# Designing a minibinder for a post-transcriptional regulator from Bacilli

How does a small protein cover a surface where oily side chains lie among charges of both signs? That is the problem posed by this largely helical site on a post-transcriptional regulator from Bacilli. Burying hydrocarbon is generally favorable, but stripping water from a charge carries a cost.

The target sequence, possibly a single domain of the protein: MVEHERLFSKVLPVLKSKLEEMNLNGYEGITIEEIWNYCLQKKWRKKNLDEIRIHEAVSTIFSLKASEIVNYLQIQQFQSTNWFSEVNQEELRELLNPTNNNNSDKENV

The starting minibinder, 71 residues long: DERYRIEIRVIIFEEDDGAILTVVRAFQIPLETGRLLKVATFYFYQPPDQEEPDYTIEEMIQMALEAAAAQ

Structure prediction before any mutation:
Amino acid sequence: MVEHERLFSKVLPVLKSKLEEMNLNGYEGITIEEIWNYCLQKKWRKKNLDEIRIHEAVSTIFSLKASEIVNYLQIQQFQSTNWFSEVNQEELRELLNPTNNNNSDKENV
Amino acid sequence: DERYRIEIRVIIFEEDDGAILTVVRAFQIPLETGRLLKVATFYFYQPPDQEEPDYTIEEMIQMALEAAAAQ
């Protein structure tokens, strides 16, 4: 079931137009629901959606970048793997600091 | 010269206070690639206390087409 169904129904044509735009730019495989959930989780997380103006919602949807949505979907896929997300996140964070870790902690001998 | 088509999408909304937002999108699509070259998005706002729109839908579309052609 789609969260905030009243707003979703109002802006569904906007979501369809944005999906059309992304498909024409070569981003295929994204769904209306994925665009909607991205807005809810990343753009409108701290907003009261009962009070949002339609023009604000429309402007947000049309300003989305397909690359940001794709990155979000990939991250969600990793986080749904409980073992990986629980065990390897601290190690992954350490690996993402290569200047400090490679120069100070790396031992070749 | 590169041949292209312009595709128009019109979406009309009414805010809870009676204001009307009209959105016109002009997609410029080269025939050779079929991929979006550019999109222009135009917003037309009618306040809730205004009884007649500033432009007809046809006028709004024509304005979008003229802006796309000037680029």
């Amino acid at each position: 079931m789609v969260e905030h169904e009243r707003l979703f129904s109002k802006v569904l044509p906007v979501l369809k137009s944005k999906l059309e735009e992304m498909n024409l730019n070569g981003y295929e495989g994204i769904t209306i629901e994925e665009i909607w959930n991205y807005c809810l989780q990343k753009k409108w997380r701290k907003k009261n959606l009962d009070e949002i103006r339609i023009h604000e919602a429309v402007s947000t949807i049309f300003s989305l970048k397909a690359s940001e949505i794709v990155n979000y979907l990939q991250i969600q896929q990793f986080q749904s793997t409980n073992w990986f997300s629980e065990v390897n996140q601290e190690e992954l964070r350490e690996l993402l600091n290569p200047t400090n870790n490679n120069n100070s902690d790396k031992e070749n001998v | 010269d590169e041949r292209y088509r312009i595709e128009i999408r019109v979406i009309i909304f009414e805010e809870d206070d009676g204001a009307i937002l009209t959105v016109v999108r002009a997609f410029q699509i080269p025939l050779e690639t079929g991929r979006l070259l550019k999109v222009a998005t135009f917003y037309f706002y009618q306040p809730p206390d205004q009884e007649e729109p500033d432009y007809t839908i046809e006028e709004m579309i024509q304005m979008a087409l003229e802006a796309a052609a000037a680029q």

The binder meets the target with three strands and their adjoining loops. All structures and binding outcomes here are computed predictions, and none has been measured. Each round introduces mutations into the parent sequence, meaning the best design so far, and only an improvement replaces that parent.

## The loops and neighboring strands

What happens when p.Asp17Tyr puts an aromatic ring in place of an acid in a binder loop? The modelled interface is essentially unchanged, and the parent sequence stays. Binder Asp17 forms a salt bridge with target Arg53, whereas tyrosine finds no lasting partner. The bridge from binder Asp16 to target Lys10 also disappears, which suggests that these loop charge pairs add little.

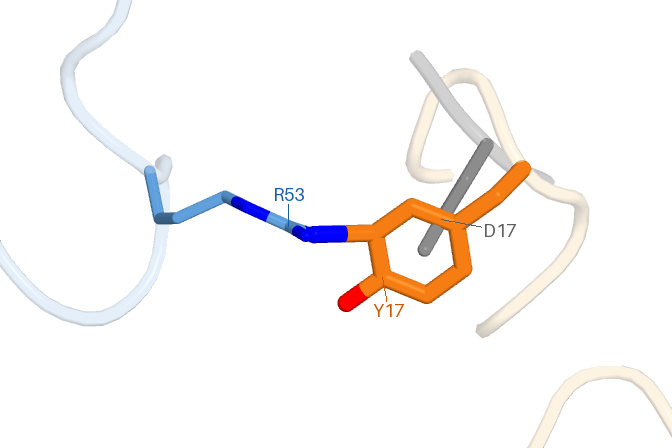
The mutation p.Asp17Tyr beside target Arg53, with the old side chain in gray, the new one in orange and the target in blue. Only one of the repeated predictions is pictured each time, with dashes for its possible hydrogen bonds; the text counts only contacts that most of the models share.

What about p.Ile29Trp + p.Leu36Tyr, which places aromatics on strand 2 and in a loop? The modelled interface deteriorates, so both are dropped. Binder Trp29 still touches target Leu24, as isoleucine does. Binder Tyr36, however, loses leucine's backbone hydrogen bond to target Leu24 and its packing against Leu24 and Asn25. Contacts shift elsewhere too. The larger rings may dislodge this edge, though their effects cannot be separated.

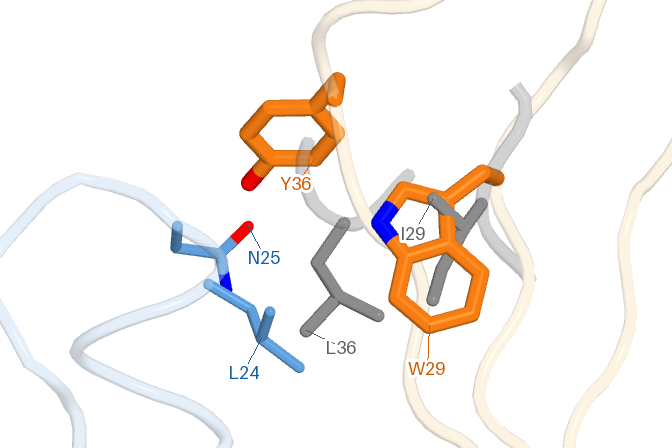
The mutations p.Ile29Trp + p.Leu36Tyr near target Leu24 and Asn25, with the old binder superimposed on the new pose.

Does one extra carbon on strand 3, through p.Val39Leu, make a difference? The modelled interface improves, and Leu39 enters the parent sequence. Valine only grazes target Glu21, while leucine rests against it. Glutamate has a hydrocarbon stem beneath its charge, and leucine's longer reach probably lets it cover some of that surface.

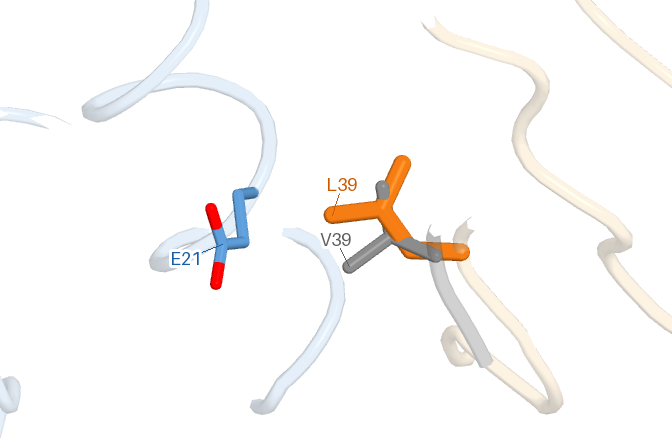
The mutation p.Val39Leu beside target Glu21.

## The strand face over Ser17, Glu21 and Phe62 of the target

Suppose p.Arg25Val + p.Leu36Glu takes a positive charge off strand 2 and adds a negative one to the loop: what follows? The modelled interface deteriorates sharply, and the pair is rejected. In the parent, binder Arg25 hydrogen-bonds to target Ser17, pairs with Glu21 and lies against Phe62, while binder Leu36 holds target Leu24 and Asn25. The variant cannot be placed reliably on the target, so its contacts are unknown. Disturbing both patches together is a plausible cause.

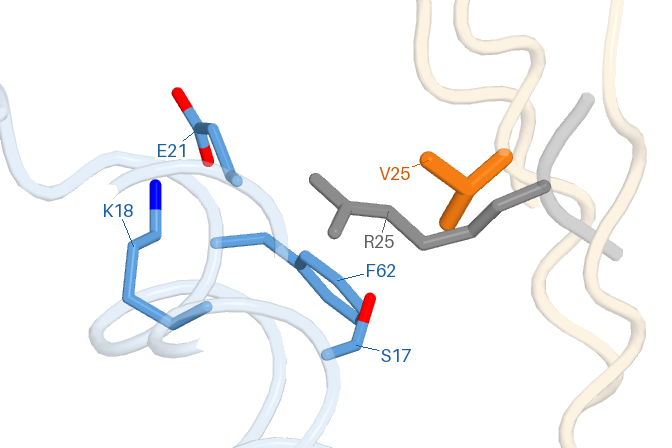
The site of p.Arg25Val, with target Ser17, Lys18, Glu21 and Phe62.

How does strand 1 respond to a ring, introduced by p.Ile11Phe? The modelled interface improves, and the parent sequence takes on Phe11. Isoleucine contacts target Pro13 and Val14, whereas phenylalanine spans Pro13, Ser17 and Phe62. Binder Leu21 also gains contact with target Val58, and binder Val23 with target Phe62. The broad ring seems to fill space between the target's helices and help strand 2 settle.

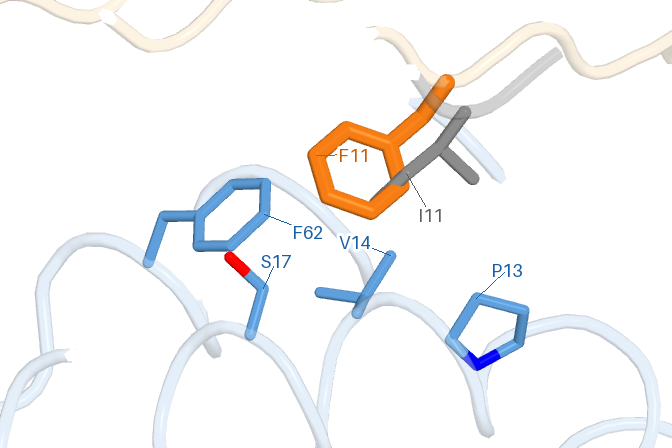
The mutation p.Ile11Phe among target Pro13, Val14, Ser17 and Phe62.

## The flanks and the middle of the sheet

What comes of p.Glu15Gln + p.Tyr43His, on strands 1 and 3? The modelled interface deteriorates, and neither is kept. Binder Gln15 remains against target Arg53 and Ile54, but lacks glutamate's salt bridge to Arg53 and its hydrogen bonds to the backbone of Ile54 and His55. Binder Tyr43 lies against target Ser59 and Phe62, while the smaller histidine merely skims His55 and Val58. Either loss could be responsible.

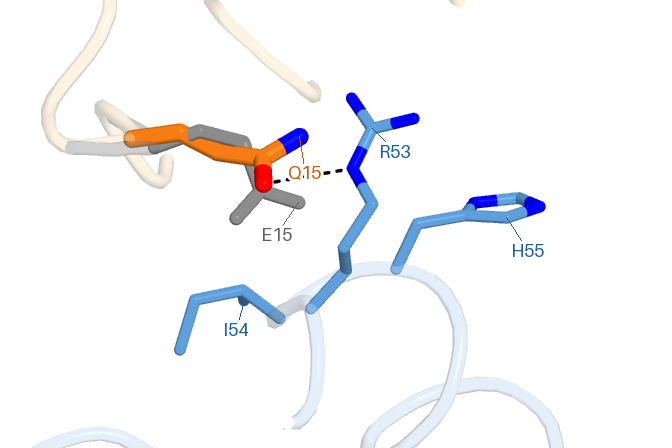
The mutation p.Glu15Gln with target Arg53, Ile54 and His55.

What if one strand 2 side chain grows while another shrinks, as in p.Leu21Tyr + p.Arg25Val? The modelled interface deteriorates greatly, leaving the parent sequence in place. Binder Tyr21 keeps target His55 but loses Val58. Binder Val25 still touches target Phe62, yet its side chain cannot bond to Ser17 or Glu21. The hydrogen bond from binder Tyr45 to target Arg53 goes too, so the damage may have several sources.

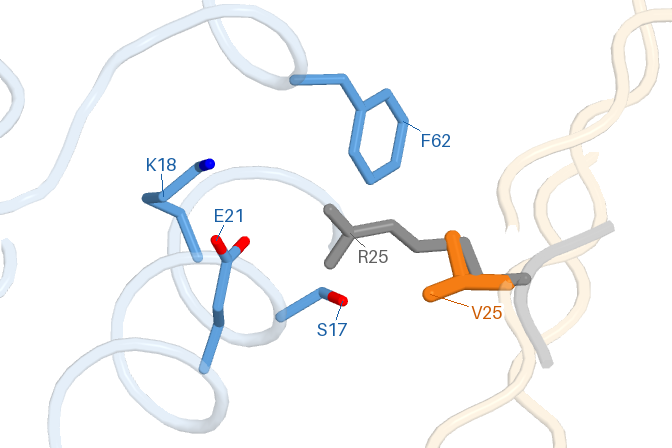
The mutation p.Arg25Val facing target Ser17, Lys18, Glu21 and Phe62.

How does the loop mutation p.Arg35Val fare? The modelled interface holds about level, and the mutation is not retained. Binder Arg35 donates a hydrogen bond to the backbone of target Asn23, whereas valine only brushes Leu24. Water may readily replace such a peripheral bond.

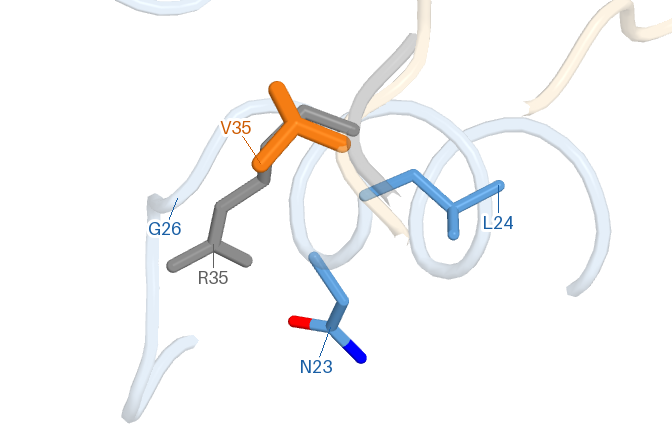
The mutation p.Arg35Val near target Asn23, Leu24 and Gly26.

## The hydrophobic patch and its polar surroundings

What is the effect of exchanging a strand 1 ring for a branched chain with p.Phe13Ile? The modelled interface deteriorates, so Phe13 stays in the binder. Its ring covers target Val14, Ile54 and Val58, while isoleucine reaches only Ile54. Isoleucine is also oily, so the difficulty is probably one of shape.

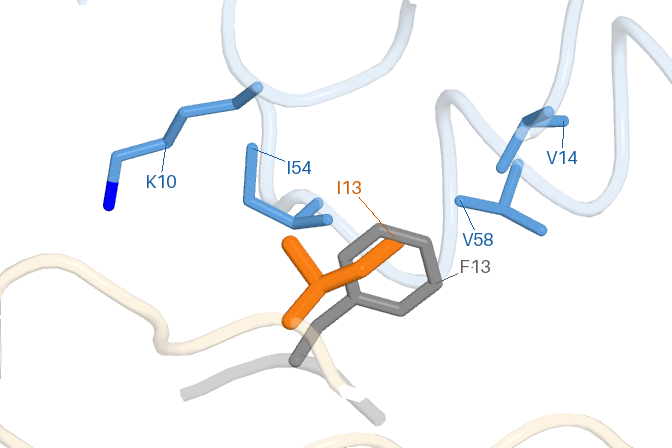
The mutation p.Phe13Ile with target Lys10, Val14, Ile54 and Val58.

Where does p.Arg25Val + p.Leu39Val, with valines on strands 2 and 3, leave the design? The modelled interface deteriorates, and both are discarded. Binder Val25 retains target Phe62 without arginine's bonds to Ser17 and Glu21. Binder Val39 still contacts target Glu21, although it reverses an earlier gain and may share the blame. New packing, of binder Phe27 on target Glu20 and binder Thr41 on target Phe62, evidently does not compensate.

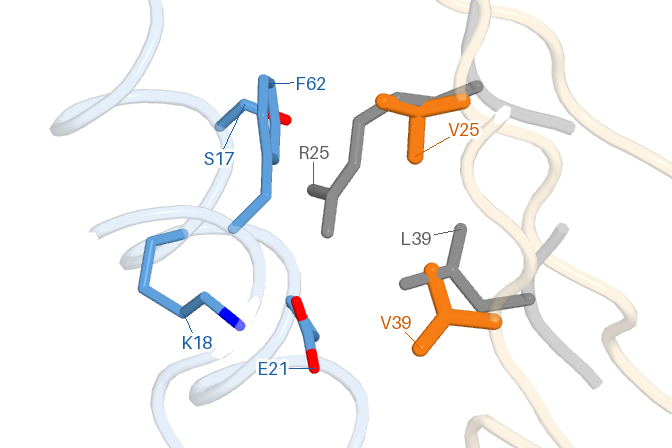
The mutations p.Arg25Val + p.Leu39Val with target Ser17, Lys18, Glu21 and Phe62.

And what does p.Phe13Leu do on strand 1? The modelled interface stays about the same, and the parent sequence keeps phenylalanine. Like isoleucine, leucine holds target Ile54 and gives up Val14 and Val58. Binder Tyr43 also loses target Ser59. The contacts therefore do not explain why the two isomers differ, though leucine's branch, farther from the backbone, may fit more easily.

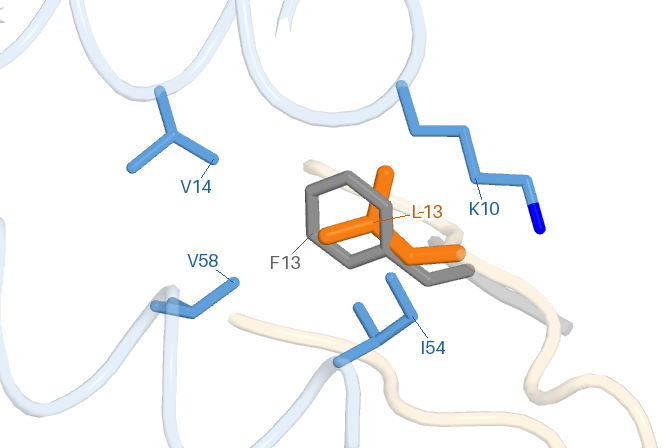
The mutation p.Phe13Leu with target Lys10, Val14, Ile54 and Val58.

What happens with an acid at the same position, p.Phe13Asp? The modelled interface deteriorates severely, and the mutation is rejected. Binder Asp13 touches target Ile54 and gains a salt bridge to Arg53, but leaves Val14 and Val58. Contacts rearrange along strand 1, with binder Phe11 losing target Pro13 and Ser17. The new bridge probably cannot repay the cost of pressing a charge against a hydrophobic patch.

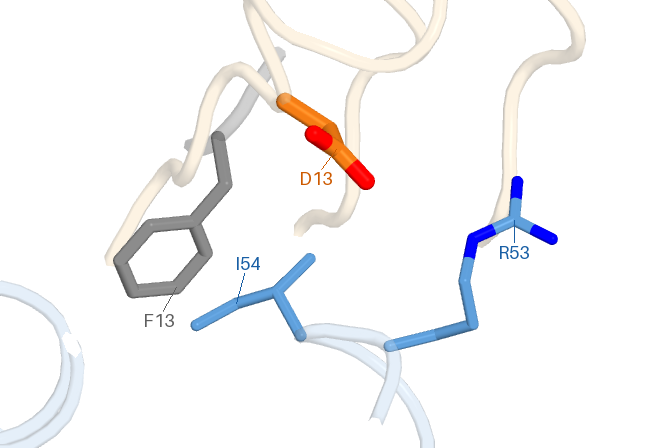
The mutation p.Phe13Asp near target Arg53 and Ile54, with the old binder superimposed on the new pose.

## The polar rim

Back in the loop, does p.Arg35Ile change anything? The modelled interface is much as before, and the parent sequence stands. Arginine's hydrogen bond to the backbone of target Asn23 gives way to a glancing contact with Leu24. As with valine, a hydrophobic side chain seems to find little to cover here.

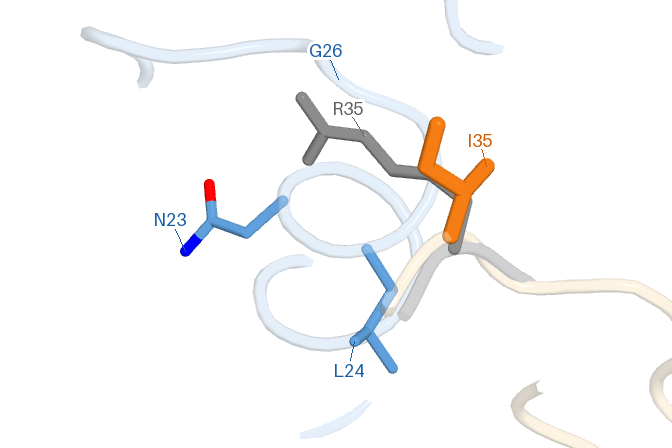
The mutation p.Arg35Ile near target Asn23, Leu24 and Gly26.

What should we expect from p.Arg9Gln + p.Phe42Leu, on strands 1 and 3? The modelled interface improves, and both join the parent sequence. Binder Gln9 trades arginine's salt bridge with target Glu20 for hydrogen bonds to Ser17 and Glu20. Binder position 42 has no persistent target contact with either side chain. Elsewhere, binder Arg35 gains a bridge to target Glu28, and binder Glu15 loses its bridge to target Arg53. The shorter amide may fit better, but an indirect effect of Leu42 cannot be excluded.

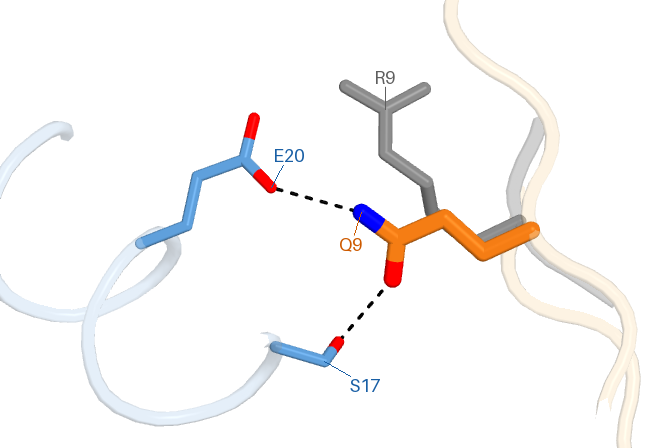
The mutation p.Arg9Gln beside target Ser17 and Glu20.

## Across the three strands

How does p.Phe11Val + p.Arg25His, on strands 1 and 2, turn out? The modelled interface deteriorates by a wide margin, and neither is carried forward. Binder Val11 keeps only target Pro13, surrendering the ring's contacts with Val14, Ser17 and Phe62. Binder His25 preserves the hydrogen bond to target Ser17 and the packing against Phe62, but not the bridge to Glu21. Lost bulk and lost charge may both contribute.

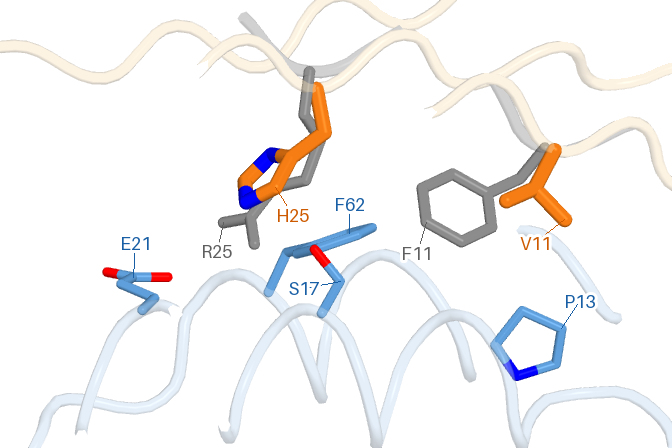
The mutations p.Phe11Val + p.Arg25His with target Pro13, Ser17, Glu21 and Phe62, the old binder superimposed on the new pose.

What about a small hydroxyl-bearing residue on strand 2 and a large one on strand 3, p.Arg25Thr + p.Leu39Tyr? This round the modelled interface deteriorates steeply, and the pair is dropped. Binder Thr25 lacks arginine's bonds to target Ser17 and Glu21 and scarcely reaches Phe62. Binder Tyr39, despite its size, makes less contact with target Glu21 than leucine does. Together they appear to leave that acid poorly partnered.

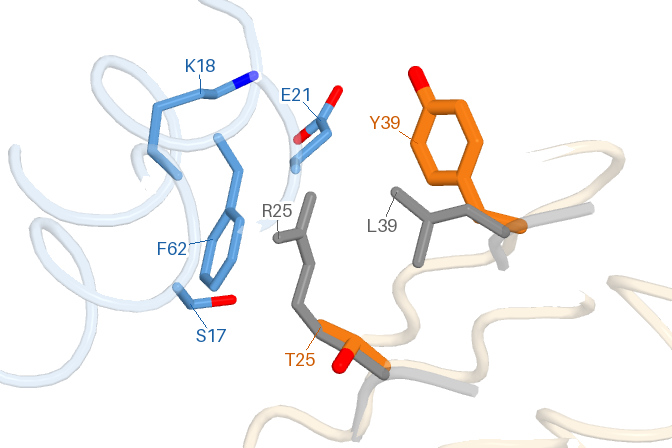
The mutations p.Arg25Thr + p.Leu39Tyr with target Ser17, Lys18, Glu21 and Phe62.

What results when p.Glu15Gln + p.Arg25Glu neutralizes a strand 1 charge and reverses one on strand 2? The modelled interface deteriorates drastically, and the parent sequence remains. No dependable arrangement of the complex emerges, so we can reason only from the parent. Binder Glu25 would probably repel target Glu21, arginine's former partner, and binder Gln15 may hold the backbone of target Ile54 and His55 less well than glutamate.

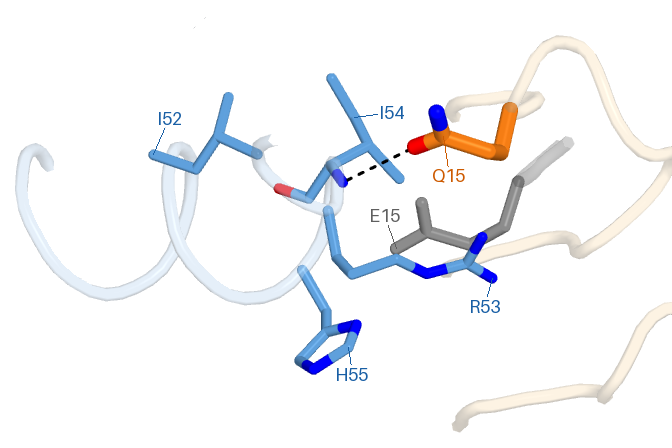
The site of p.Glu15Gln, with target Ile52, Arg53, Ile54 and His55.

Does removing a hydroxyl from strand 3 with p.Tyr45Phe matter? The modelled interface is about unchanged, so tyrosine stays. Binder Tyr45 hydrogen-bonds to target Arg53, whereas phenylalanine leans on target His55. One modest contact may simply offset the other.

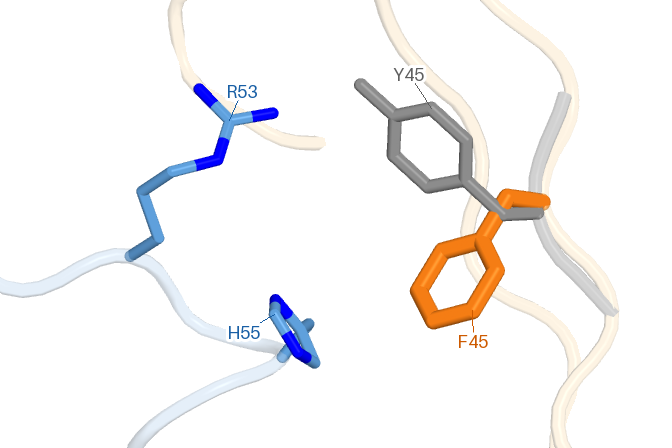
The mutation p.Tyr45Phe beside target Arg53 and His55.

## The whole interface

The best design carries p.Arg9Gln + p.Ile11Phe + p.Val39Leu + p.Phe42Leu. Its modelled interface improves greatly on that of the start and is predicted with confidence.

Its sequence: DERYRIEIQVFIFEEDDGAILTVVRAFQIPLETGRLLKLATLYFYQPPDQEEPDYTIEEMIQMALEAAAAQ

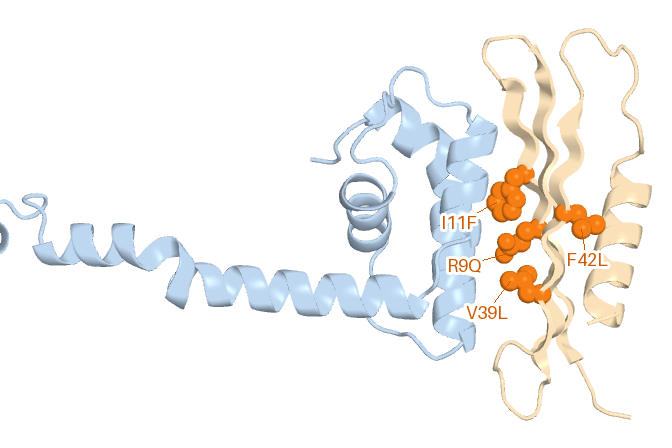
The final complex, with the target in pale blue, the binder in pale orange and the side chains that differ from the start as orange spheres.

So what does this target want from a binder? The predictions favor broad hydrophobic side chains on strand 1: Phe11 over target Pro13, Val14, Ser17 and Phe62, and Phe13 over target Val14, Ile54 and Val58, where leucine serves about as well. They prefer leucine to valine at binder position 39, against target Glu21. They also support keeping binder Leu36 against target Leu24 and Asn25, though it is only ever mutated in pairs.

Among polar residues, the predictions favor binder Arg25, which combines a hydrogen bond, a salt bridge and packing at target Ser17, Glu21 and Phe62. Every variant lacking it fares worse, although each carries a second mutation. With the same caution, they favor binder Glu15 at the backbone of target Ile54 and His55, and binder Gln9 beside target Ser17 and Glu20. Binder positions 17, 35 and 45 tolerate the replacements tried.

The predictions argue against aspartate or isoleucine at binder position 13, against bulky aromatics at 29 and 36 together, and against leaving target Glu21 without a positive partner.